# Side-chain swaps in a nanobody against dihydrofolate reductase

The target was dihydrofolate reductase from a marine sediment metagenome.

Target sequence: MIVAVDHTGGYANGVTIPWSFEADLKHFKKVTAGNACIMGRKTYDDIANKRREQKPNFRVLLPYRTSYVISKSITEAQGAEVFPNVSAVLETLPNNNQEIYLLGGSRMWIQYLNRAKQIWMTIVPGKYKTNKKFPIEFMKDYEIVEGHKEETDQGELMFVRYVRKVTYYTIQVLDPTARKHLVEHFKERLIKTDSQGITFVEPQKGELKYVKRFGITKRQGLAIE

Starting nanobody, numbered sequentially rather than by an antibody scheme: QVQLVESGGGSVQAGGSLRLSCAASGYTDTIYETAWFRQAPGKGDERVAVINAGDGSTNYADSVKGRFTISQDNAKNTVYLQMNSLKPEDTALYYCASFSVNENGGPTLNWGQGTQVTVSS

Structure prediction before any mutation:
Amino acid sequence: MIVAVDHTGGYANGVTIPWSFEADLKHFKKVTAGNACIMGRKTYDDIANKRREQKPNFRVLLPYRTSYVISKSITEAQGAEVFPNVSAVLETLPNNNQEIYLLGGSRMWIQYLNRAKQIWMTIVPGKYKTNKKFPIEFMKDYEIVEGHKEETDQGELMFVRYVRKVTYYTIQVLDPTARKHLVEHFKERLIKTDSQGITFVEPQKGELKYVKRFGITKRQGLAIE
Amino acid sequence: QVQLVESGGGSVQAGGSLRLSCAASGYTDTIYETAWFRQAPGKGDERVAVINAGDGSTNYADSVKGRFTISQDNAKNTVYLQMNSLKPEDTALYYCASFSVNENGGPTLNWGQGTQVTVSS
């Protein structure tokens, strides 16, 4: 996730982001360059309107990035591809080292707060007129890993990176048939399989009771190490 | 708004120890985490240690694990960094940061000015 907020936790007023900081735009470009960006319709409209002020006939919404707009009401978006939901976008993306950034808004934050690996947050100086708030209470599940500040003529910006706290579970599965079955069962929740066992995250309800017979070792860690 | 003041920096020979303090004031905010960062000459910032204000859980950079200990004294609103077995590579400006939620419900990251640590060989 990548977001800019004011001192109230606000990120937008209706369909408009009420600030513009060159330092934040440079930081946003640096973080997201070469990667996929997924956004809601209102976030798209704000970016596209600002982009048209500079280049009315733009062919790419965000240069050096692939942009995806989540909407069920439109079929086309200038400089971006339209999909009905985030899952549909993820099905079309290659399974490689390319990162996927969620740009918001509120429904996207709430839906993915327990699944995002990291949050890039810019804190802009002051309080703006905003009616869209970032759900700041979930930051308790994240740990600060990077931060810096940059002075501007409009005040001080703060750039922070948070990484989600996770519990890693390792089980010792000696039977080769059971091992193969469990590896296939964990799928995207599988972290690794080695001499120490099968390591996974995000156990489903009742799953720990089922695998307890293999001996469970837990470790606290970060979603990106 | 939280204000942070570091102390306890100085010069020490390799193998020595120092204890840094990060004193917090201005308690209108709810502090979630306090972290120690360091900036060595010509290098970017490194998160050295972090402590969760609620459950007291900690994490460390691999470069300091086993040598440094972060702790908190809630009665004094102070976070400590105990630095043992210091190496010349630990020479840096050390500063603390707190992640908090201000009285307006927004995020606040507060930074101290830092304290210099110099480790001679």
């Amino acid at each position: 996730m990548i977001v800019a907020v004011d001192h109230t936790g606000g990120y937008a007023n209706g369909v408009t982001i009420p600030w513009s900081f060159e330092a934040d735009l440079k930081h946003f470009k640096k973080v997201t360059a070469g990667n996929a960006c997924i956004m809601g319709r209102k976030t798209y409209d704000d970016i596209a309107n600002k982009r048209r002020e500079q280049k009315p006939n733009f062919r790419v919404l965000l240069p050096y990035r692939t942009s995806y707009v989540i909407s069920k009401s439109i079929t086309e978006a200038q400089g971006a591809e339209v999909f009905p939901n985030v899952s549909a976008v993820l099905e079309t993306l290659p399974n490689n080292n390319q990162e996927i950034y969620l740009l918001g808004g509120s429904r996207m934050w709430i839906q993915y707060l327990n699944r995002a690996k990291q949050i890039w947050m810019t804190i802009v100086p002051g309080k703006y007129k905003t009616n869209k708030k970032f759900p700041i209470e979930f930051m308790k599940d994240y740990e600060i890993v990077e931060g810096h500040k940059e002075e501007t003529d409009q005040g001080e910006l703060m750039f922070v990176r948070y990484v989600r706290k996770v519990t890693y579970y390792t089980i010792q599965v000696l039977d080769p048939t059971a091992r193969k079955h469990l590896v296939e069962h964990f799928k995207e929740r599988l972290i690794k399989t080695d001499s120490q066992g099968i390591t996974f995250v995000e156990p489903q309800k009742g799953e720990l009771k089922y695998v307890k017979r293999f001996g469970i070792t837990k470790r606290q860690g970060l979603a990106i190490e | 708004q939280v204000q942070l003041v570091e102390s306890g920096g100085g010069s020490v020979q390799a193998g020595g120890s120092l204890r840094l303090s990060c004193a917090a004031s201005g308690y209108t905010d709810t502090i979630y985490e306090t972290a120690w960062f360091r900036q060595a000459p010509g290098k970017g910032d490194e998160r050295v240690a972090v402590i969760n204000a609620g459950d007291g859980s900690t994490n460390y950079a691999d470069s300091v694990k086993g040598r440094f200990t972060i702790s908190q004294d809630n009665a004094k609103n102070t976070v400590y960094l105990q630095m043992n077995s210091l190496k010349p590579e630990d020479t840096a400006l050390y500063y603390c940061a707190s992640f908090s939620v201000n009285e307006n419900g927004g995020p606040t990251l507060n930074w101290g000015q830092g304290t210099q640590v110099t480790v001679s060989s």

All structures and binding effects were computed, not measured.

## E to D at position 33 and N to T at position 104

The mutant carrying D33 and T104 was predicted to be harmless, and the starting design remained the parent. In the binder's CDR1, E33 had rested against target I144 and hydrogen-bonded to its backbone, whereas the shorter aspartate hardly reached that strand. In CDR3, T104 traded contact with target T8 for a hydrogen bond to the H7 backbone. Binder Y32 also met target M139, so gains may have balanced losses.

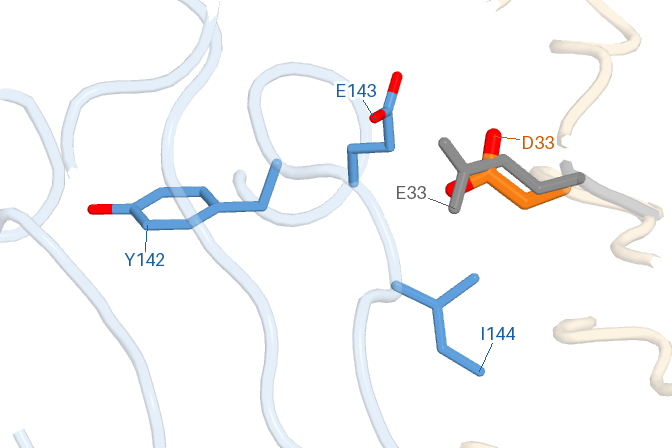
E to D at position 33, with the old side chain gray, the new one orange and target Y142, E143 and I144 blue. In every panel, a dashed line is a polar contact in that particular model; the text goes by what most predictions agree on, which may be fewer bonds.

## N to D at position 52 and G to K at position 106

Introducing D52 and K106 was predicted to diminish binding sharply, and neither was kept. Binder N52 had only grazed target K140 and K165, and G106 had brushed the target loop from H7 to G9. An acid near lysines might seem attractive, but the mutant could not be placed reliably, leaving the cause unresolved.

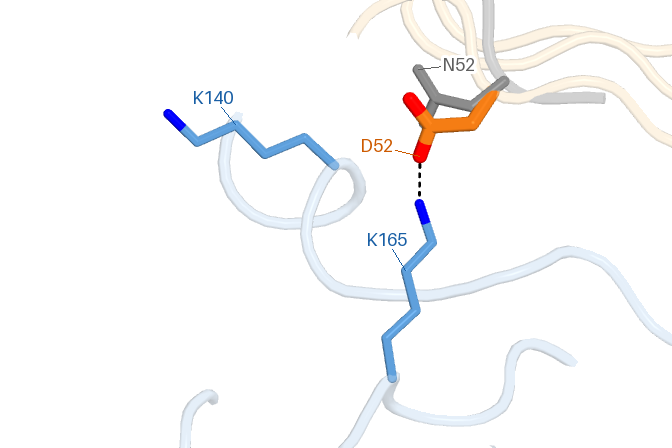
N to D at position 52, with target K140 and K165.

## E to Y at position 33 and L to I at position 109

The mutant with Y33 and I109 underperformed in silico and was set aside. The tyrosine hydrogen-bonded to the backbone of target M139 and Y142 instead of I144. The isoleucine kept target V160 but exchanged I144 for I123 and M158, while binder N59 stopped packing against target E143. Both swaps thus withdrew from I144, which may have outweighed their new contacts.

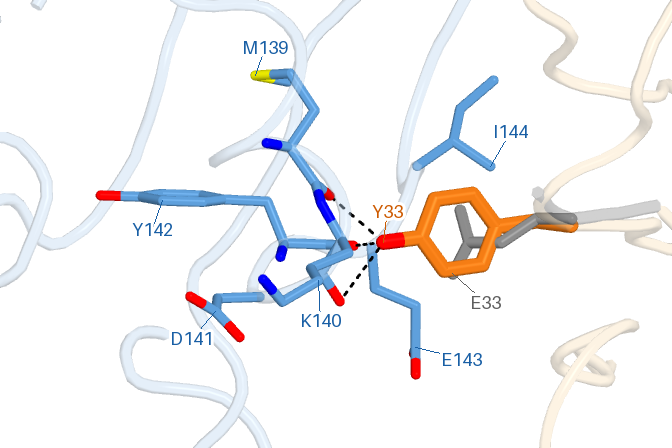
E to Y at position 33, with the target stretch from M139 to I144.

## L to Y at position 109

The predicted effect of Y109 alone was negative, so leucine stayed. Both side chains lay against target I144 and V160, and the contacts offered no explanation. Possibly this aliphatic patch accommodated a compact leucine more easily than a broad ring with a hydroxyl.

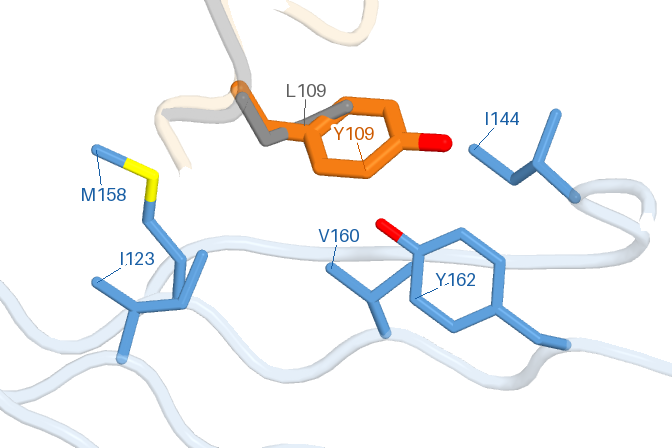
L to Y at position 109, with target I123, I144, M158, V160 and Y162.

## N to D at position 59 and P to L at position 107

Together, D59 and L107 were strongly disfavored by the calculation and were dropped. No dependable complex emerged. In the parent, N59 hydrogen-bonded to target E143, so aspartate may have brought like charges together. Binder P107 sat against target V5, M121, I123 and I136, where leucine could have altered the fit and loosened the loop. Either swap might have been responsible.

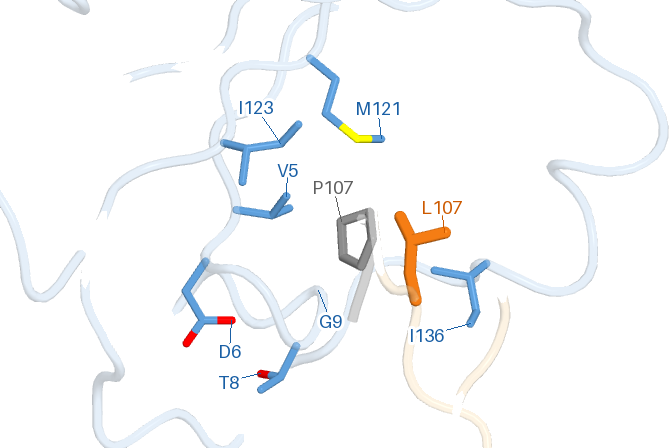
P to L at position 107, with target residues including V5, M121, I123 and I136.

## G to L at position 106

Leucine at 106 was neutral in the calculation, and the parent was retained. Glycine had skimmed target H7, T8 and G9, whereas leucine found no lasting partner. The binder nevertheless shifted, bringing its A35 onto target I144 and its F37 onto G147 and M158. In a possibly even trade, binder N59, F99 and N102 lost contacts with target E143, Y162 and H7, respectively.

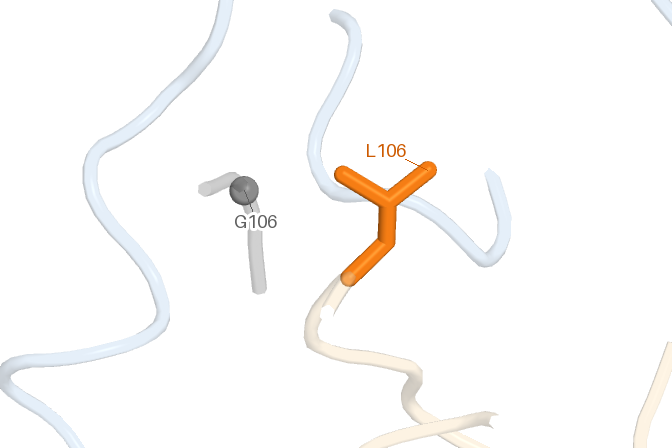
G to L at position 106, with the old binder superimposed on the new pose.

## E to R at position 33 and G to A at position 106

Combining R33 with A106 was predicted to be very harmful, and the parent stood. The mutant had no trustworthy pose. Since position 106 had tolerated the larger leucine, arginine was the likelier cause, reversing the charge and adding length near target K140 and K165, although it was not tested alone.

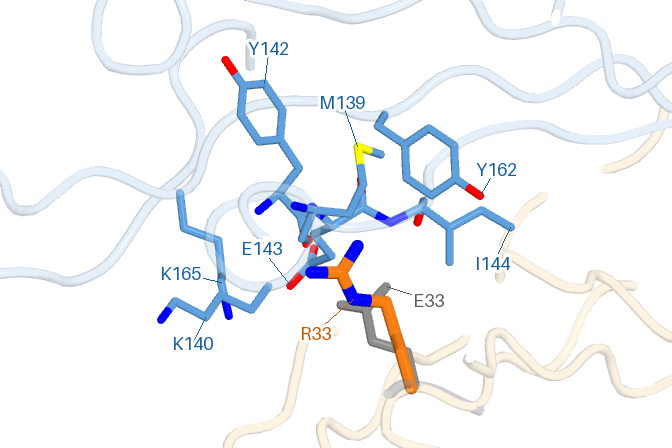
E to R at position 33, overlaid on the parent's pose, with target residues including K140, I144 and K165.

## A to M at position 35 and N to Q at position 104

The mutant bearing M35 and Q104 underperformed badly in silico and was discarded. Binder A35 had lain just within reach of target I144, and N104 had leaned on target T8. Methionine may have crowded the strand carrying I144, but without a credible complex the two swaps could not be judged separately.

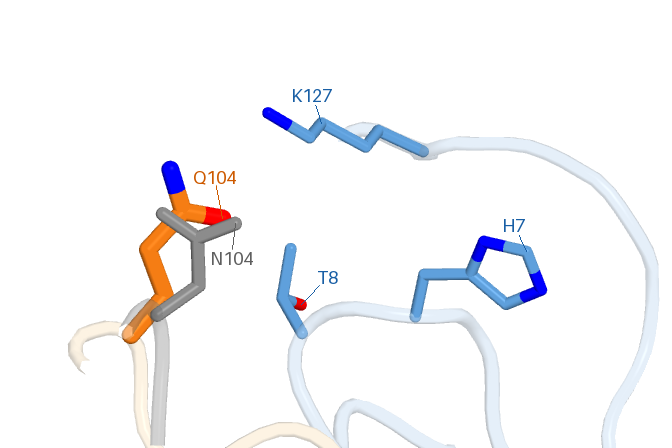
N to Q at position 104, with target H7, T8 and K127.

## T to H at position 108

Histidine at 108 was predicted to boost binding greatly, and this mutant became the parent. The CDR3 threonine had made no consistent contact, and histidine only brushed target H7, T8 and I136. The binder settled differently, with its A35 on target I144 and framework F37 on G147 and M158. Meanwhile binder F99, N102 and P107 released target Y162, H7 and V5, respectively.

Histidine may have acted through the shape of the loop. However, L106 had produced a similar rearrangement without benefit, so these contacts did not account for the size of the gain.

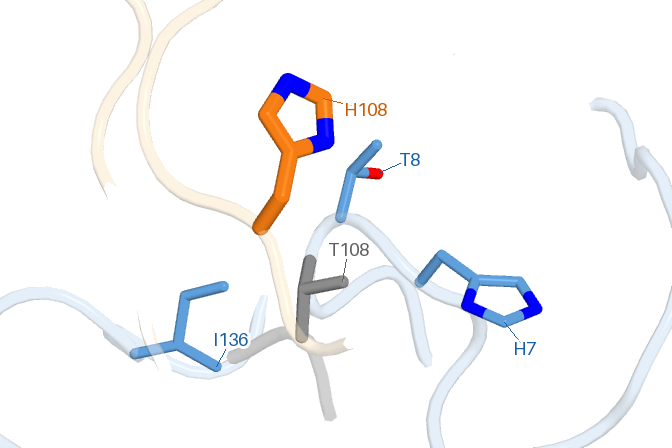
T to H at position 108, with target H7, T8 and I136 and the old binder superimposed on the new pose.

## Y to I at position 32 and E to H at position 33

With I32 and H33, the predicted effect was strongly negative, and the pair was rejected. Isoleucine reached target K140, where Y32 had lacked a stable contact. Histidine bonded to the backbone of target Y142 but gave up the glutamate's hold on E143 and I144. The binder also moved, undoing the contact changes that had accompanied H108, which may explain the loss.

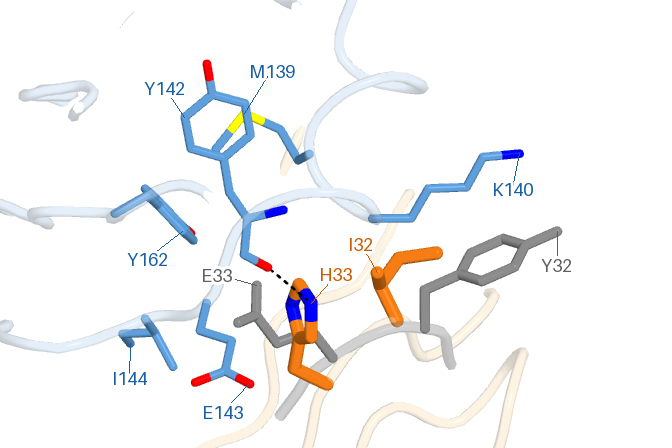
Y to I at position 32 and E to H at position 33, with target residues including K140, Y142 and I144.

## E to H at position 33 and L to Y at position 109

The calculation heavily disfavored H33 paired with Y109, leaving the parent unchanged. Binder L109 had by now come to lie against target I123 and I136, with its backbone hydrogen-bonded to H7. Tyrosine, already unfavorable in the starting design, may have disturbed this anchor, but the mutant's pose was too uncertain to apportion blame.

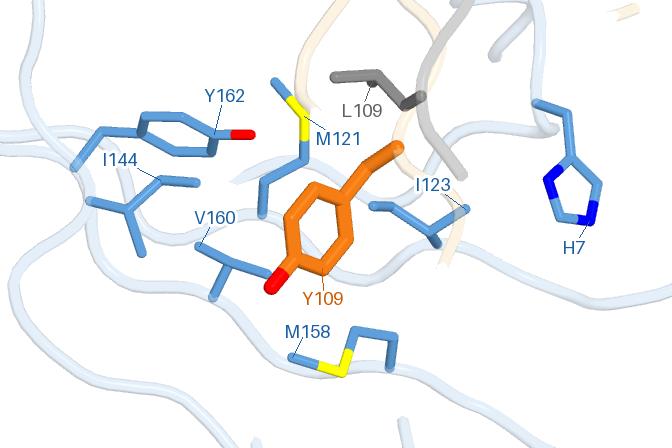
L to Y at position 109, overlaid on the parent's pose, with target residues including H7, I123 and V160.

## E to H at position 33 and F to L at position 99

The mutant containing H33 and L99 roughly matched the parent in silico and did not replace it. Histidine nestled against target M139, I144 and Y162, hydrogen-bonding to Y162 and the M139 backbone. Leucine preserved the phenylalanine's contacts with target I136 and M139 but lost E137 and K140, which were picked up by binder P107 and Y32, respectively.

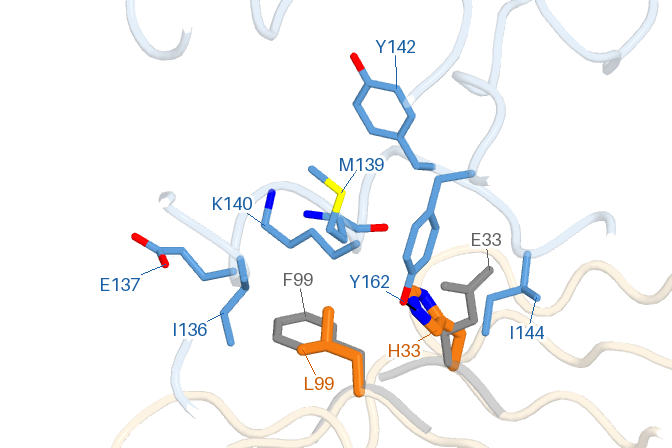
E to H at position 33 and F to L at position 99, with target residues including I136, M139 and Y162.

## F to L at position 99

On its own, L99 was predicted to be harmful and was not adopted. It again lost target E137 and K140, this time without other binder residues stepping in. Comparison with the preceding mutant suggested that H33 was useful beside a smaller residue at 99, offsetting the cost of removing the ring.

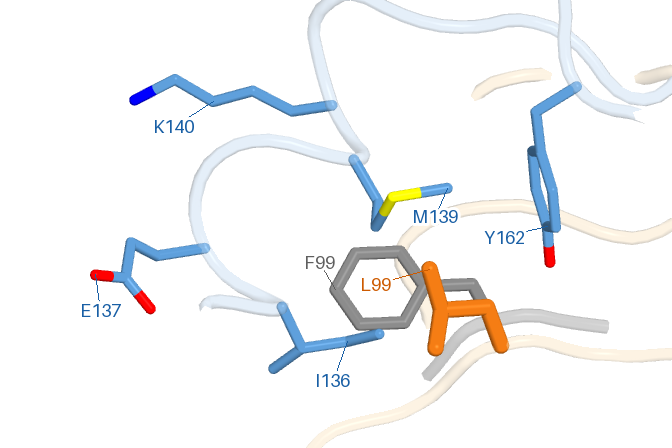
F to L at position 99, with target I136, E137, M139, K140 and Y162.

## A to F at position 97 and N to H at position 110

The mutant with F97 and H110 outperformed the parent in silico and took its place. Alanine had scarcely reached target I144 and M158, whereas phenylalanine spread across I123, I144, M158 and V160. At 110, a hydrogen bond to target H7 gave way to packing against it, and binder F99 lost target E137. Covering the hydrophobic face of the strands was a plausible source of the gain, though neither swap was isolated.

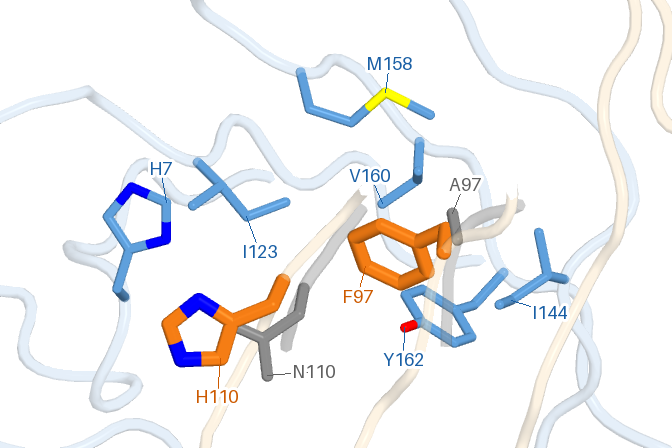
A to F at position 97 and N to H at position 110, with target residues including H7, I123, I144, M158 and V160.

## F to L at position 99, alongside F97 and H110

In the new parent, L99 was predicted to be harmless, but it was not carried forward. Phenylalanine and leucine now touched the same target residues, I136 and M139. The ring no longer reached E137 or K140, so there was presumably less to lose.

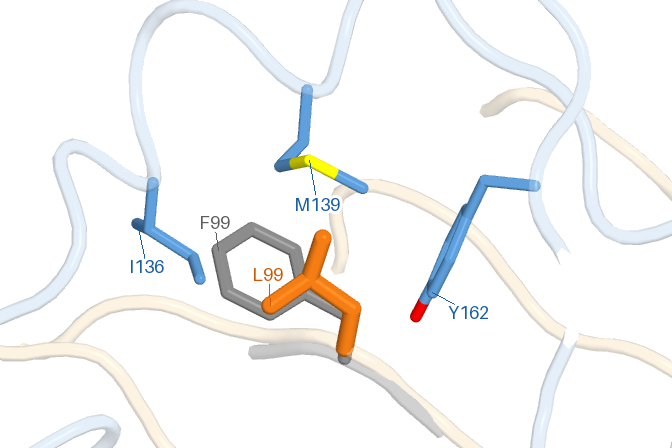
F to L at position 99, with target I136, M139 and Y162.

## E to H at position 33 and F to G at position 99

The pairing of H33 and G99 was favored by the calculation and gave the next parent. Histidine replaced the glutamate's bond to the target I144 backbone with bonds to Y162 and the M139 backbone, while lying against all of these residues. Glycine barely met M139. Elsewhere, binder Y32 reached target K140, L109 reached F138, and N52 hydrogen-bonded to E143.

Removing the phenyl ring probably made room for histidine. Consistent with this, H33 had shown this arrangement only with leucine or glycine at 99, although the mutants retaining F99 also carried other swaps.

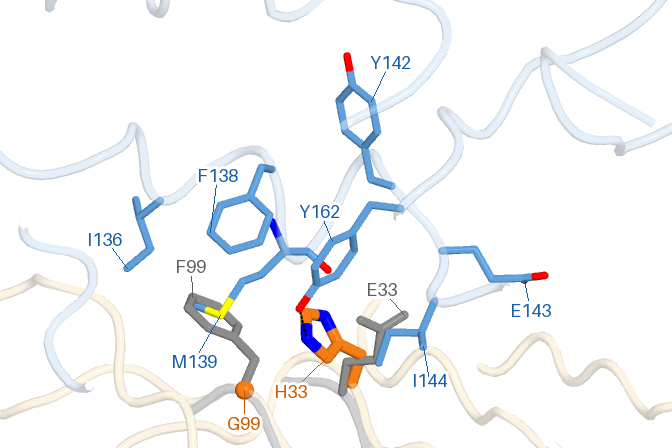
E to H at position 33 and F to G at position 99, with target residues including M139, I144 and Y162.

## F to A at position 97 and H to N at position 108

Installing A97 and N108 was predicted to diminish binding severely, so the parent was kept. Alanine abandoned target I123, I144, M158 and V160. Asparagine grazed target I123, M158 and Y162, where histidine had grazed H7. As the binder shifted, its H33 lost the bonds to target M139 and Y162 and turned to E143 and the I144 backbone. The H33 network therefore seemed to depend on F97, H108 or both.

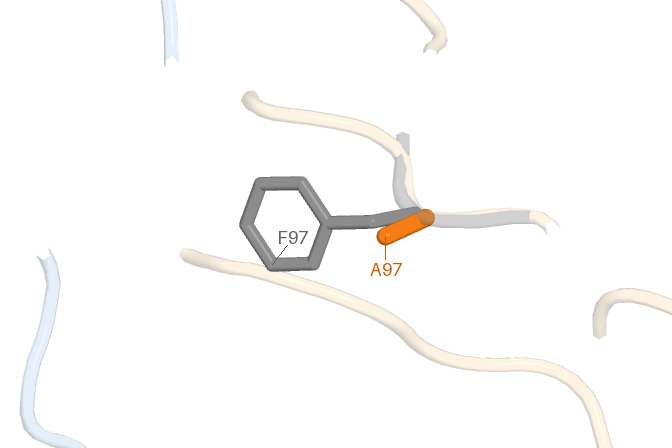
F to A at position 97, with the old binder superimposed on the new pose.

## The resulting design and the target's preferences

The best design carried E to H at position 33, A to F at position 97, F to G at position 99, T to H at position 108 and N to H at position 110. It far outperformed the starting nanobody in silico, with a confidently modelled interface.

Final sequence: QVQLVESGGGSVQAGGSLRLSCAASGYTDTIYHTAWFRQAPGKGDERVAVINAGDGSTNYADSVKGRFTISQDNAKNTVYLQMNSLKPEDTALYYCFSGSVNENGGPHLHWGQGTQVTVSS

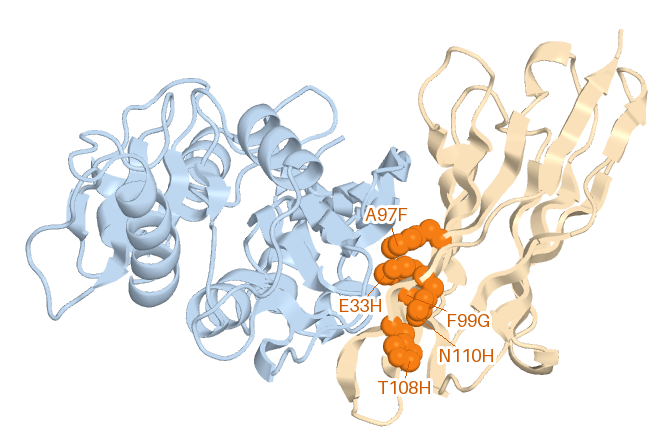
The final complex, with the target pale blue, the binder pale orange and side chains that differ from the start as orange spheres.

The predictions favored hydrophobic coverage of target I123, I144, M158 and V160, supplied by binder aromatics F37, F97 and W111 and by leucine at 109. Polar contacts bordered this patch. Target E143 formed a salt bridge with binder R47 and hydrogen bonds with the neutral amides N52 and N59, target K165 paired with binder D55, and target H7 held the L109 backbone. Histidine at 108 gave the only large gain from a single swap, despite little direct contact, while histidine at 33 was favored together with glycine at 99.

The calculations disfavored tyrosine at 109 and, within paired swaps, aspartate at 52 or 59, methionine at 35, leucine at 107, and arginine or a ring at 33 while F99 remained. Positions 33 and 99 were best considered together, since the predicted value of a side chain at one appeared to depend on the other.